# Edits to a minibinder against PqqA peptide cyclase

Target, PqqA peptide cyclase: MDSPFGLLAELTYRCPLACPYCSNPLNLADYRDELTTPDWMRVLTEAADLGVLQCHLSGGEPLLRRDLPEIVAHAHLLGLYTNLITSAVGFSRPRAELLRTAGLDHVQVSIQADEPARSDRIAGVPSFRRKVEAMGLVKELGWPLTMNVVLHRYNIGHVAEVLALAEEVGADRVELANTQYYGWAWRNRAALLPSRAQLAAAEEVVRAALERLRDRMEIVYVLPDYYSRYPKPCMGGWASRQLTVTPNGDVLPCPAAQSLPLPRASVREESLGRIWAEAPVMNAFRGTDWMPEPCRGCPRREVDFGGCRCQAFLLTGDPARTDPVCHLSPDHELVERAVAAANSGRRAADPALVPRPHQARRPVRR

Starting binder, 80 residues: MFEEFLELAKEFDRENGTDDEFKIRISFREFVRILRKKFTREQFRSLFRYFHRNPKLLRELLRDDDIGGFSYLFRELFFF

Predicted structure:
Amino acid sequence: MDSPFGLLAELTYRCPLACPYCSNPLNLADYRDELTTPDWMRVLTEAADLGVLQCHLSGGEPLLRRDLPEIVAHAHLLGLYTNLITSAVGFSRPRAELLRTAGLDHVQVSIQADEPARSDRIAGVPSFRRKVEAMGLVKELGWPLTMNVVLHRYNIGHVAEVLALAEEVGADRVELANTQYYGWAWRNRAALLPSRAQLAAAEEVVRAALERLRDRMEIVYVLPDYYSRYPKPCMGGWASRQLTVTPNGDVLPCPAAQSLPLPRASVREESLGRIWAEAPVMNAFRGTDWMPEPCRGCPRREVDFGGCRCQAFLLTGDPARTDPVCHLSPDHELVERAVAAANSGRRAADPALVPRPHQARRPVRR
Amino acid sequence: MFEEFLELAKEFDRENGTDDEFKIRISFREFVRILRKKFTREQFRSLFRYFHRNPKLLRELLRDDDIGGFSYLFRELFFF
Repeated sequence: MDSPFGLLAELTYRCPLACPYCSNPLNLADYRDELTTPDWMRVLTEAADLGVLQCHLSGGEPLLRRDLPEIVAHAHLLGLYTNLITSAVGFSRPRAELLRTAGLDHVQVSIQADEPARSDRIAGVPSFRRKVEAMGLVKELGWPLTMNVVLHRYNIGHVAEVLALAEEVGADRVELANTQYYGWAWRNRAALLPSRAQLAAAEEVVRAALERLRDRMEIVYVLPDYYSRYPKPCMGGWASRQLTVTPNGDVLPCPAAQSLPLPRASVREESLGRIWAEAPVMNAFRGTDWMPEPCRGCPRREVDFGGCRCQAFLLTGDPARTDPVCHLSPDHELVERAVAAANSGRRAADPALVPRPHQARRPVRR
Repeated sequence: MFEEFLELAKEFDRENGTDDEFKIRISFREFVRILRKKFTREQFRSLFRYFHRNPKLLRELLRDDDIGGFSYLFRELFFF
């Protein structure tokens, strides 16, 4: 059994934003009993002993953890490469200096569109100008910067302008990732899925930008799963390359697995190494023996491992089924209907978005 | 250390001159096992710091077209 590369440490699910594409859990109350600073230090130590090389500090908004610099400092002491994944709301110069002293290696900033009005409407909070200022501060303080934009129907027409923003802020990497439909994004799928024409236009822009920017900036463009012929070979298979630890201490093979009807494993009760090796949640879909037809007889069985378990569950109710994005899936018509709806010329109006509640704006009790 | 890493990466990329995605994935797993035997966690952190601050140098490890195969899997070592 190979060691995982990465730990996704989801420090809190509290968040100042209300993004309709968010994949975080729908019910934040389930995660209120957050791991303490000593708990996270133990988790990080156990992850390093297991062979983890990278720690990605995320969740809702990790800057809402007052102990974030202490958590970063411990990961740094262990020799882990540390990445902060943040909305940048609350990324002030004093906070940034503490993180630099703590040994933070990398900053990834999520931004919702190319200009203030569009970005703030999607984010649900006036935040665009603060994000741009924060990205400037990231570069001033000497960090590598990844600018991340989740693409959907409302912003995919502006990819050229998003790339121009990435150049302006000095990003070392821009990640243009089409929405993955989990959590709030699942609830808003009908409104978020782009048309084929929108995707074709974006691909042309990205292709030109790759040529022009090849020596200056890495561009990552992730196509939407619903338009694929075969599933993506996600993460090298189930419980293969990463661990997720949630704010309350649950351990998952990926963050989307929270929605699956699988037994929970917790760092409050077991070591991370024992969970990785032995927990039912880690072993449920390892290898290929669990696979149904058509995957069982398919030559791609050991390439894509039947696609995403979480996507199969959301679409069919059964995480063991072949991912419906595969054109060979007996459930593929579920994806075809969503794609047909996104390409209908007779859409009278965009479907309504289901709002995400704001919880991170409440005062902390004394 | 960086030159040794680059020579190892080039050797495994050359040996994966095939379109067979399954063979590429097996060769990549063996490549990672070799890297873990040669470098400590702190040395991996230094490699990640070096390449993330120098995107042009990271591109030398990857094929320009960002096509599948070994270059795509190799990118997974550096990004999450």

Binder helix 3 lies across target L53, Y81 and P144. Helix 2 pairs charges with target D2 and R300, while helix 5 and the tail reach the target strands carrying F5, Q54, R173 and R241. All structures and binding changes here are computed predictions, not measurements. Each step applies two edits to the running best binder.

## P55V and G68K

P55 in helix 4 grazes target D172, and loop residue G68 has no stable contact. The edited binder is predicted to roughly match the running best, and neither edit is kept. V55 packs against target D172 and M217, apparently to little effect, while K68 finds no partner.

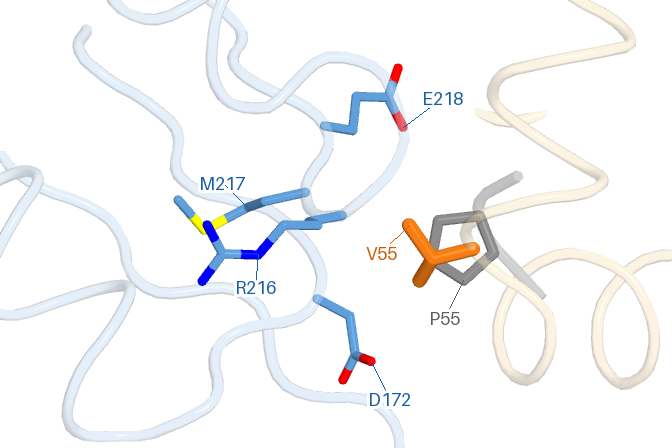
P55V near target D172, R216, M217 and E218, with the old side chain gray, the new one orange and target residues blue. Throughout, dashed lines are the polar contacts of just the one model drawn; the text counts only contacts that most of the models share.

## L73H and L77F

In helix 5, L73 brushes target R241, while L77 rests on target F5 and makes a backbone hydrogen bond to Q54. Predicted binding is tighter, and this design becomes the running best. H73 packs against and hydrogen-bonds to target R241. F77 retains the leucine's contacts and adds target L53. A polar partner for the arginine, fuller hydrophobic packing, or both may explain the gain.

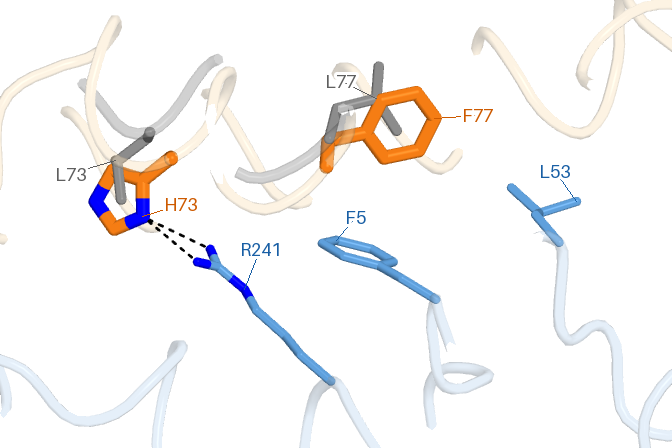
L77F and L73H with target F5, L53 and R241.

## E42V and H52R

In helix 3, E42 touches target G79, and H52 sits among target Y81, H106 and P144. The computed consequence is a large loss, and the edits are dropped. No reliable pose emerges, so the new contacts are unknown. Arginine may be too long for the histidine's site.

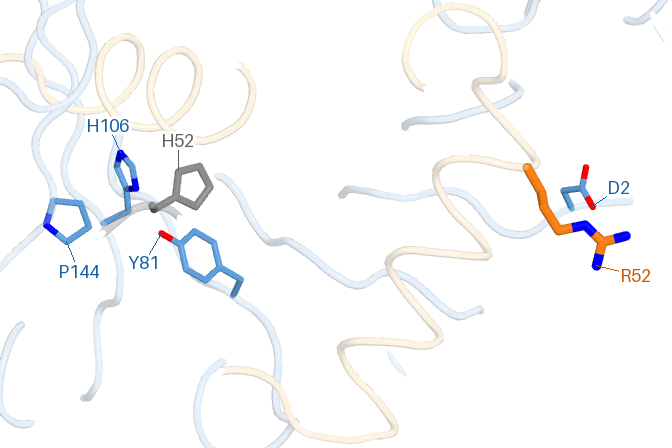
H52R overlaid on the earlier pose, with target D2, Y81, H106 and P144.

## H52I and R75K

H52 contacts target Y81, H106 and P144, while R75 in helix 5 forms a salt bridge with target E218. With these edits in place, the modelled binder falls far below the running best. The pose shifts, I52 loses target Y81, and K75 touches target V222 instead of bridging to E218. Either lost interaction could matter.

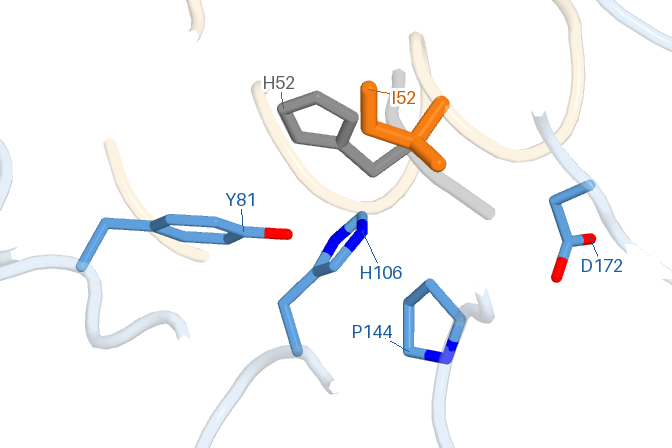
H52I beside target Y81, H106, P144 and D172.

## F77Y and F79T

In helix 5, F77 covers target F5 and L53, and F79 lies against target R173 and E218. This variant is predicted to underperform the running best by a wide margin. In an altered pose, Y77 has no lasting contact and T79 moves to target S23 and Q180. A hydroxyl may suit the hydrophobic patch poorly, and threonine cannot supply a ring's broad surface.

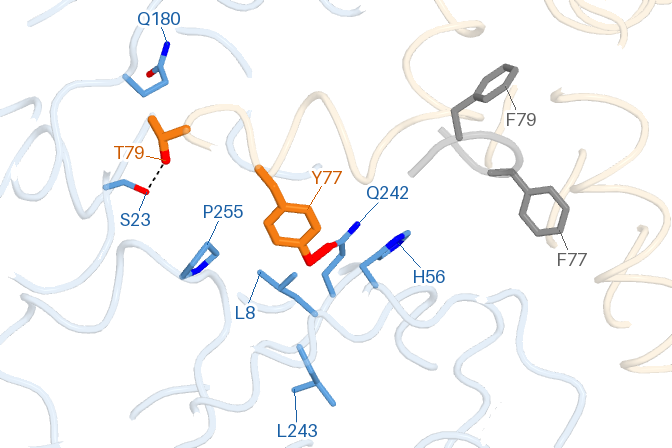
F79T and F77Y, with the old binder overlaid on the new pose, near target S23, H56 and Q180.

## H52I and F79Y

These edits replace the histidine beside target Y81 and add a hydroxyl to the ring on target R173 and E218. Predicted association deteriorates sharply, and the pair is discarded. The binder shifts, I52 trades target Y81 for R173, and Y79 only skims target N148, V150, E175 and A177. Branched, nonpolar isoleucine may be a poor substitute for a flat, polar ring.

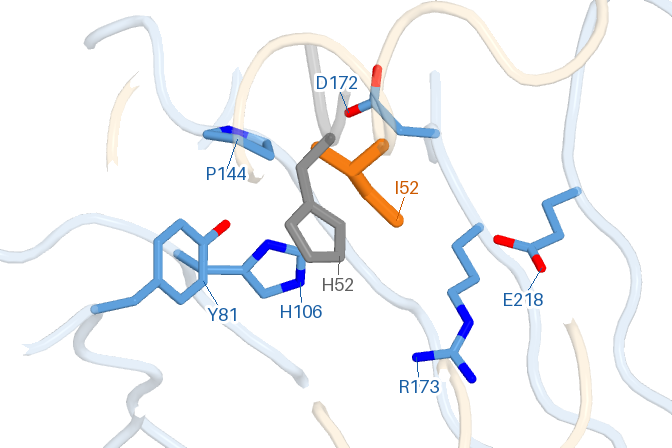
H52I among target Y81, H106, P144 and R173.

## R49E and F78Y

R49 in helix 3 packs against target Y81 and forms a salt bridge with D105. F78 in helix 5 makes a backbone hydrogen bond to target Q54. The variant's predicted standing is far below the running best. Both new residues make only glancing contact in a displaced pose. Glutamate may be repelled by target D105, and the added hydroxyl may be hard to accommodate.

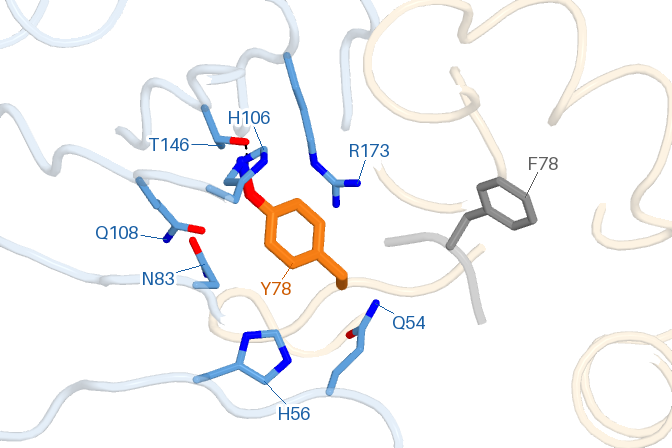
F78Y, with the old binder overlaid on the new pose, near target Q54, H56 and H106.

## R53G and F79Y

R53 in helix 3 touches target P144, and F79 touches target R173 and E218. Binding is expected to be tighter, and both edits join the running best. G53 makes little contact and Y79 stays on target R173. Binder R49 gains packing against target P144 and a hydrogen bond to the G142 backbone, perhaps because removing a nearby arginine gives it room. F79Y is acceptable here, which points toward H52I as the problem in their earlier pairing.

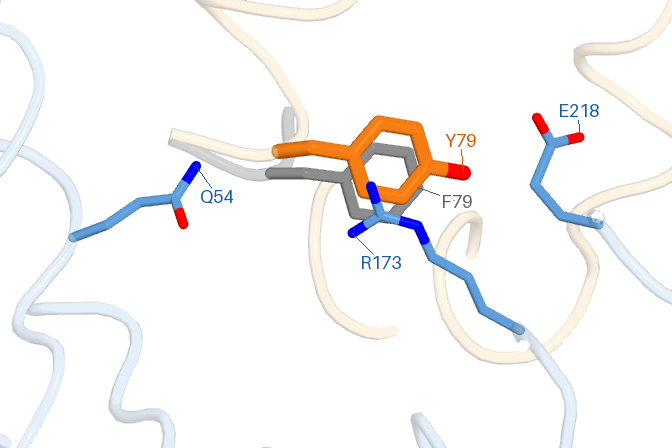
F79Y with target Q54, R173 and E218.

## R41N and H52I

R41 in helix 3 hydrogen-bonds to the target backbone at A48 and L78, while H52 occupies its site beside target Y81. The prediction is a large loss in binding, so neither edit is retained. N41 touches only target G79, and I52 only target Y81. Asparagine is probably too short to reach the backbone carbonyls, though both positions lose contacts.

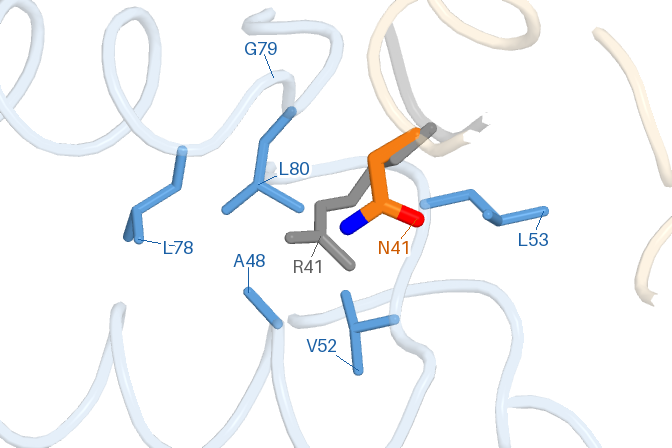
R41N near target A48, L78, G79 and L80.

## P55Y and Y79H

P55 now rests against target D172 and E218, and Y79 against target R173. With these edits, the binder is predicted to be about level with the running best, which stays unchanged. Both replacements keep the same partners, suggesting some freedom in side-chain size.

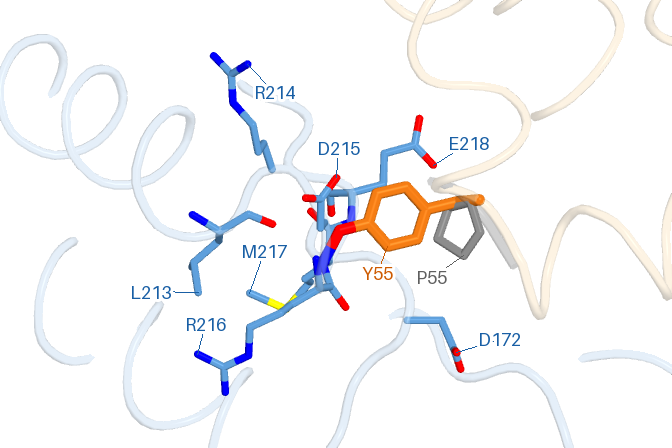
P55Y near target D172, M217 and E218.

## R45Q and F48L

In helix 3, R45 hydrogen-bonds to target H76 and lies along G79, L80, Y81 and D105. Binder F48 spans target L53, Q54 and Y81. The variant is computed to bind far more weakly and is set aside. Q45 keeps the hydrogen bond but loses target Y81 and D105, while L48 reaches only Y81. The smaller side chains probably cover too little of this surface.

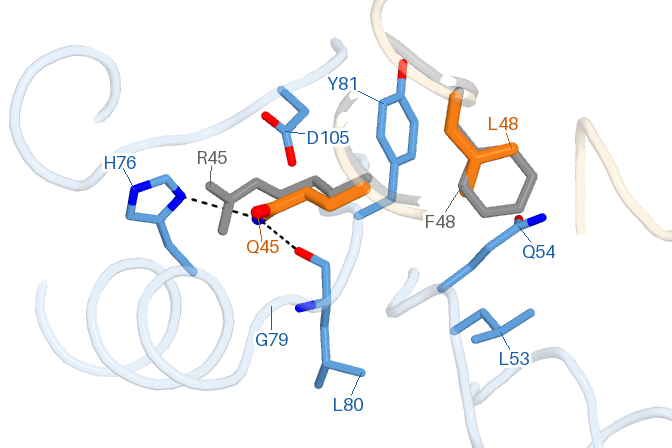
R45Q and F48L with target L53, Q54, H76, Y81 and D105.

## R49W and F80R

R49 bonds to target D105 and G142, and terminal F80 nestles against target G6, L7, L8, H56 and Q242. Predicted association roughly holds, and the running best is retained. W49 lacks the polar bonds but still packs against target Y81, D105 and P144, so coverage may matter more than positive charge. R80 finds alternative contacts with target F5 and M235, plus a backbone hydrogen bond to H56.

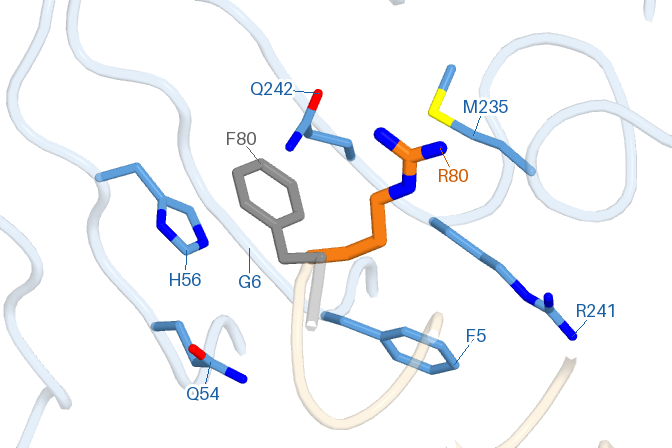
F80R near target F5, G6, H56, M235 and Q242.

## F44L and F78Q

F44 in helix 3 rests on target L53, and F78 has its backbone bond to target Q54. The pair is predicted to underperform the running best substantially. L44 still touches target L53, but the pose changes, Q78 moves to target R173, and helix 2 loses contacts with target R300, E302 and V303. Both replacements of F78 tried so far add polarity and accompany a shift, suggesting that phenylalanine helps seat the binder.

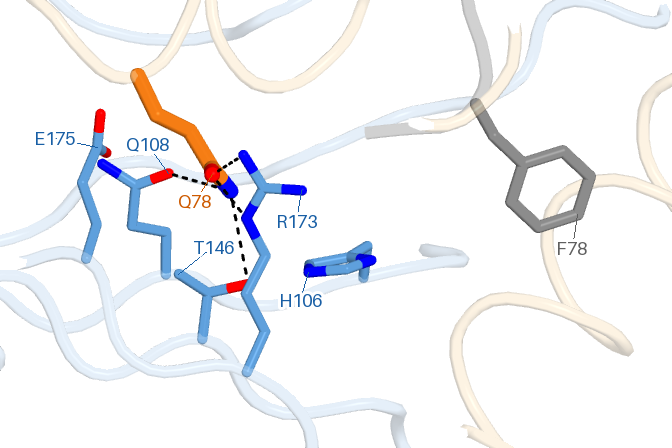
F78Q, with the old binder overlaid on the new pose, near target H106, Q108 and R173.

## R41V and E42D

R41 bonds to the backbone of target A48 and L78, while E42 lightly touches target L77 and G79. Predicted binding is looser, and the edits are dropped. V41 retains only target G79, which D42 just brushes. As with asparagine, losing arginine's reach and hydrogen bonds is a plausible cause.

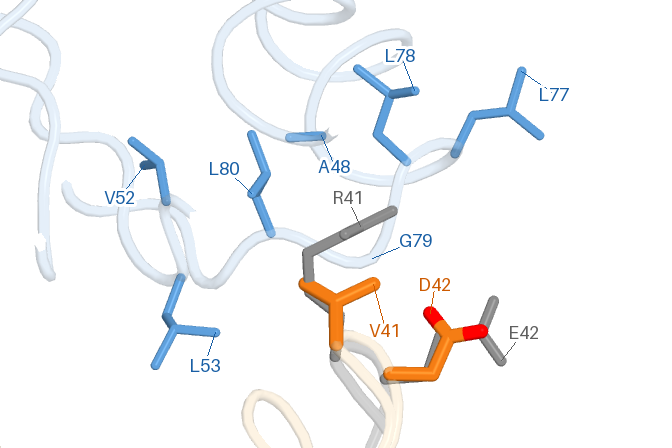
R41V and E42D with target A48, L77, L78 and G79.

## R36S and I67L

R36 in helix 2 hydrogen-bonds to the target backbone at P4 and G51, and loop residue I67 lies against target P233. The computed result is a large loss, and neither edit is kept. Neither new residue holds a stable contact, and binder V32 leaves target F5. Serine probably cannot span the gap, although leucine's different branching may also contribute.

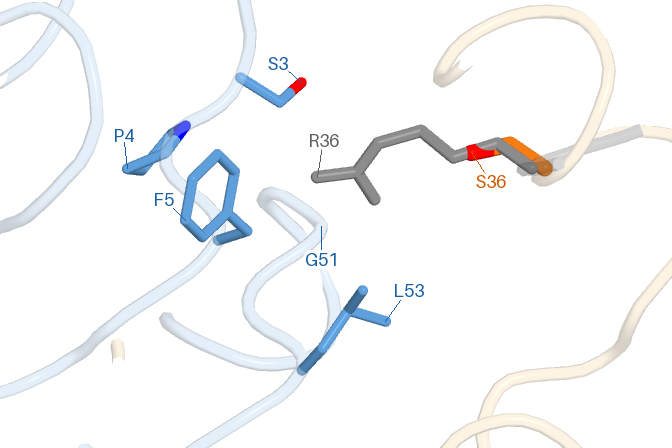
R36S near target S3, P4, F5 and G51.

## The design with R53G, L73H, L77F and F79Y

The overall best design is predicted to bind far better than the start, with a confidently modelled interface.

Final sequence: MFEEFLELAKEFDRENGTDDEFKIRISFREFVRILRKKFTREQFRSLFRYFHGNPKLLRELLRDDDIGGFSYHFREFFYF

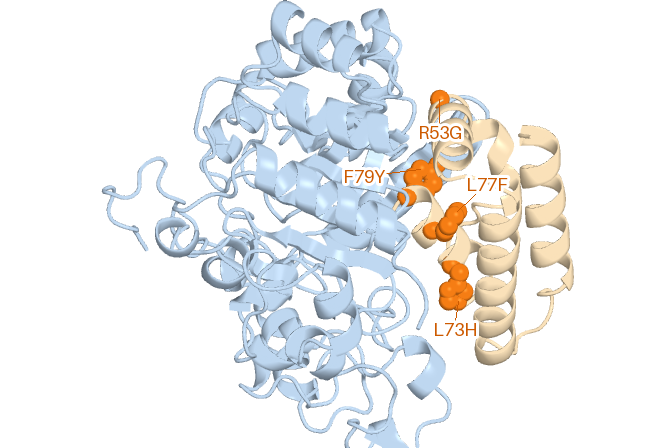
The final complex, with the target pale blue, the binder pale orange and side chains that differ from the start as orange spheres.

## What the target favors

Because edits come in pairs, preferences at single positions are inferences. The predictions favor long hydrogen-bond donors at binder R36 and R41, reaching the target backbone. Along helix 3, they favor R45, aromatic F48 and the compact ring of H52 around target Y81. Binder position 49 accepts a large side chain, arginine or tryptophan, while position 53 needs none.

In helix 5, the favored combination is polar H73 beside target R241, F77 on target F5 and L53, phenylalanine at 78, and an aromatic ring at 79 against target R173. Binder positions 55, 68 and 80 appear more permissive.

The predictions argue against shortening the arginines at binder positions 36, 41 and 45, shrinking F44 or F48, replacing H52, placing an acid near target D105, or adding polarity at binder positions 77 and 78.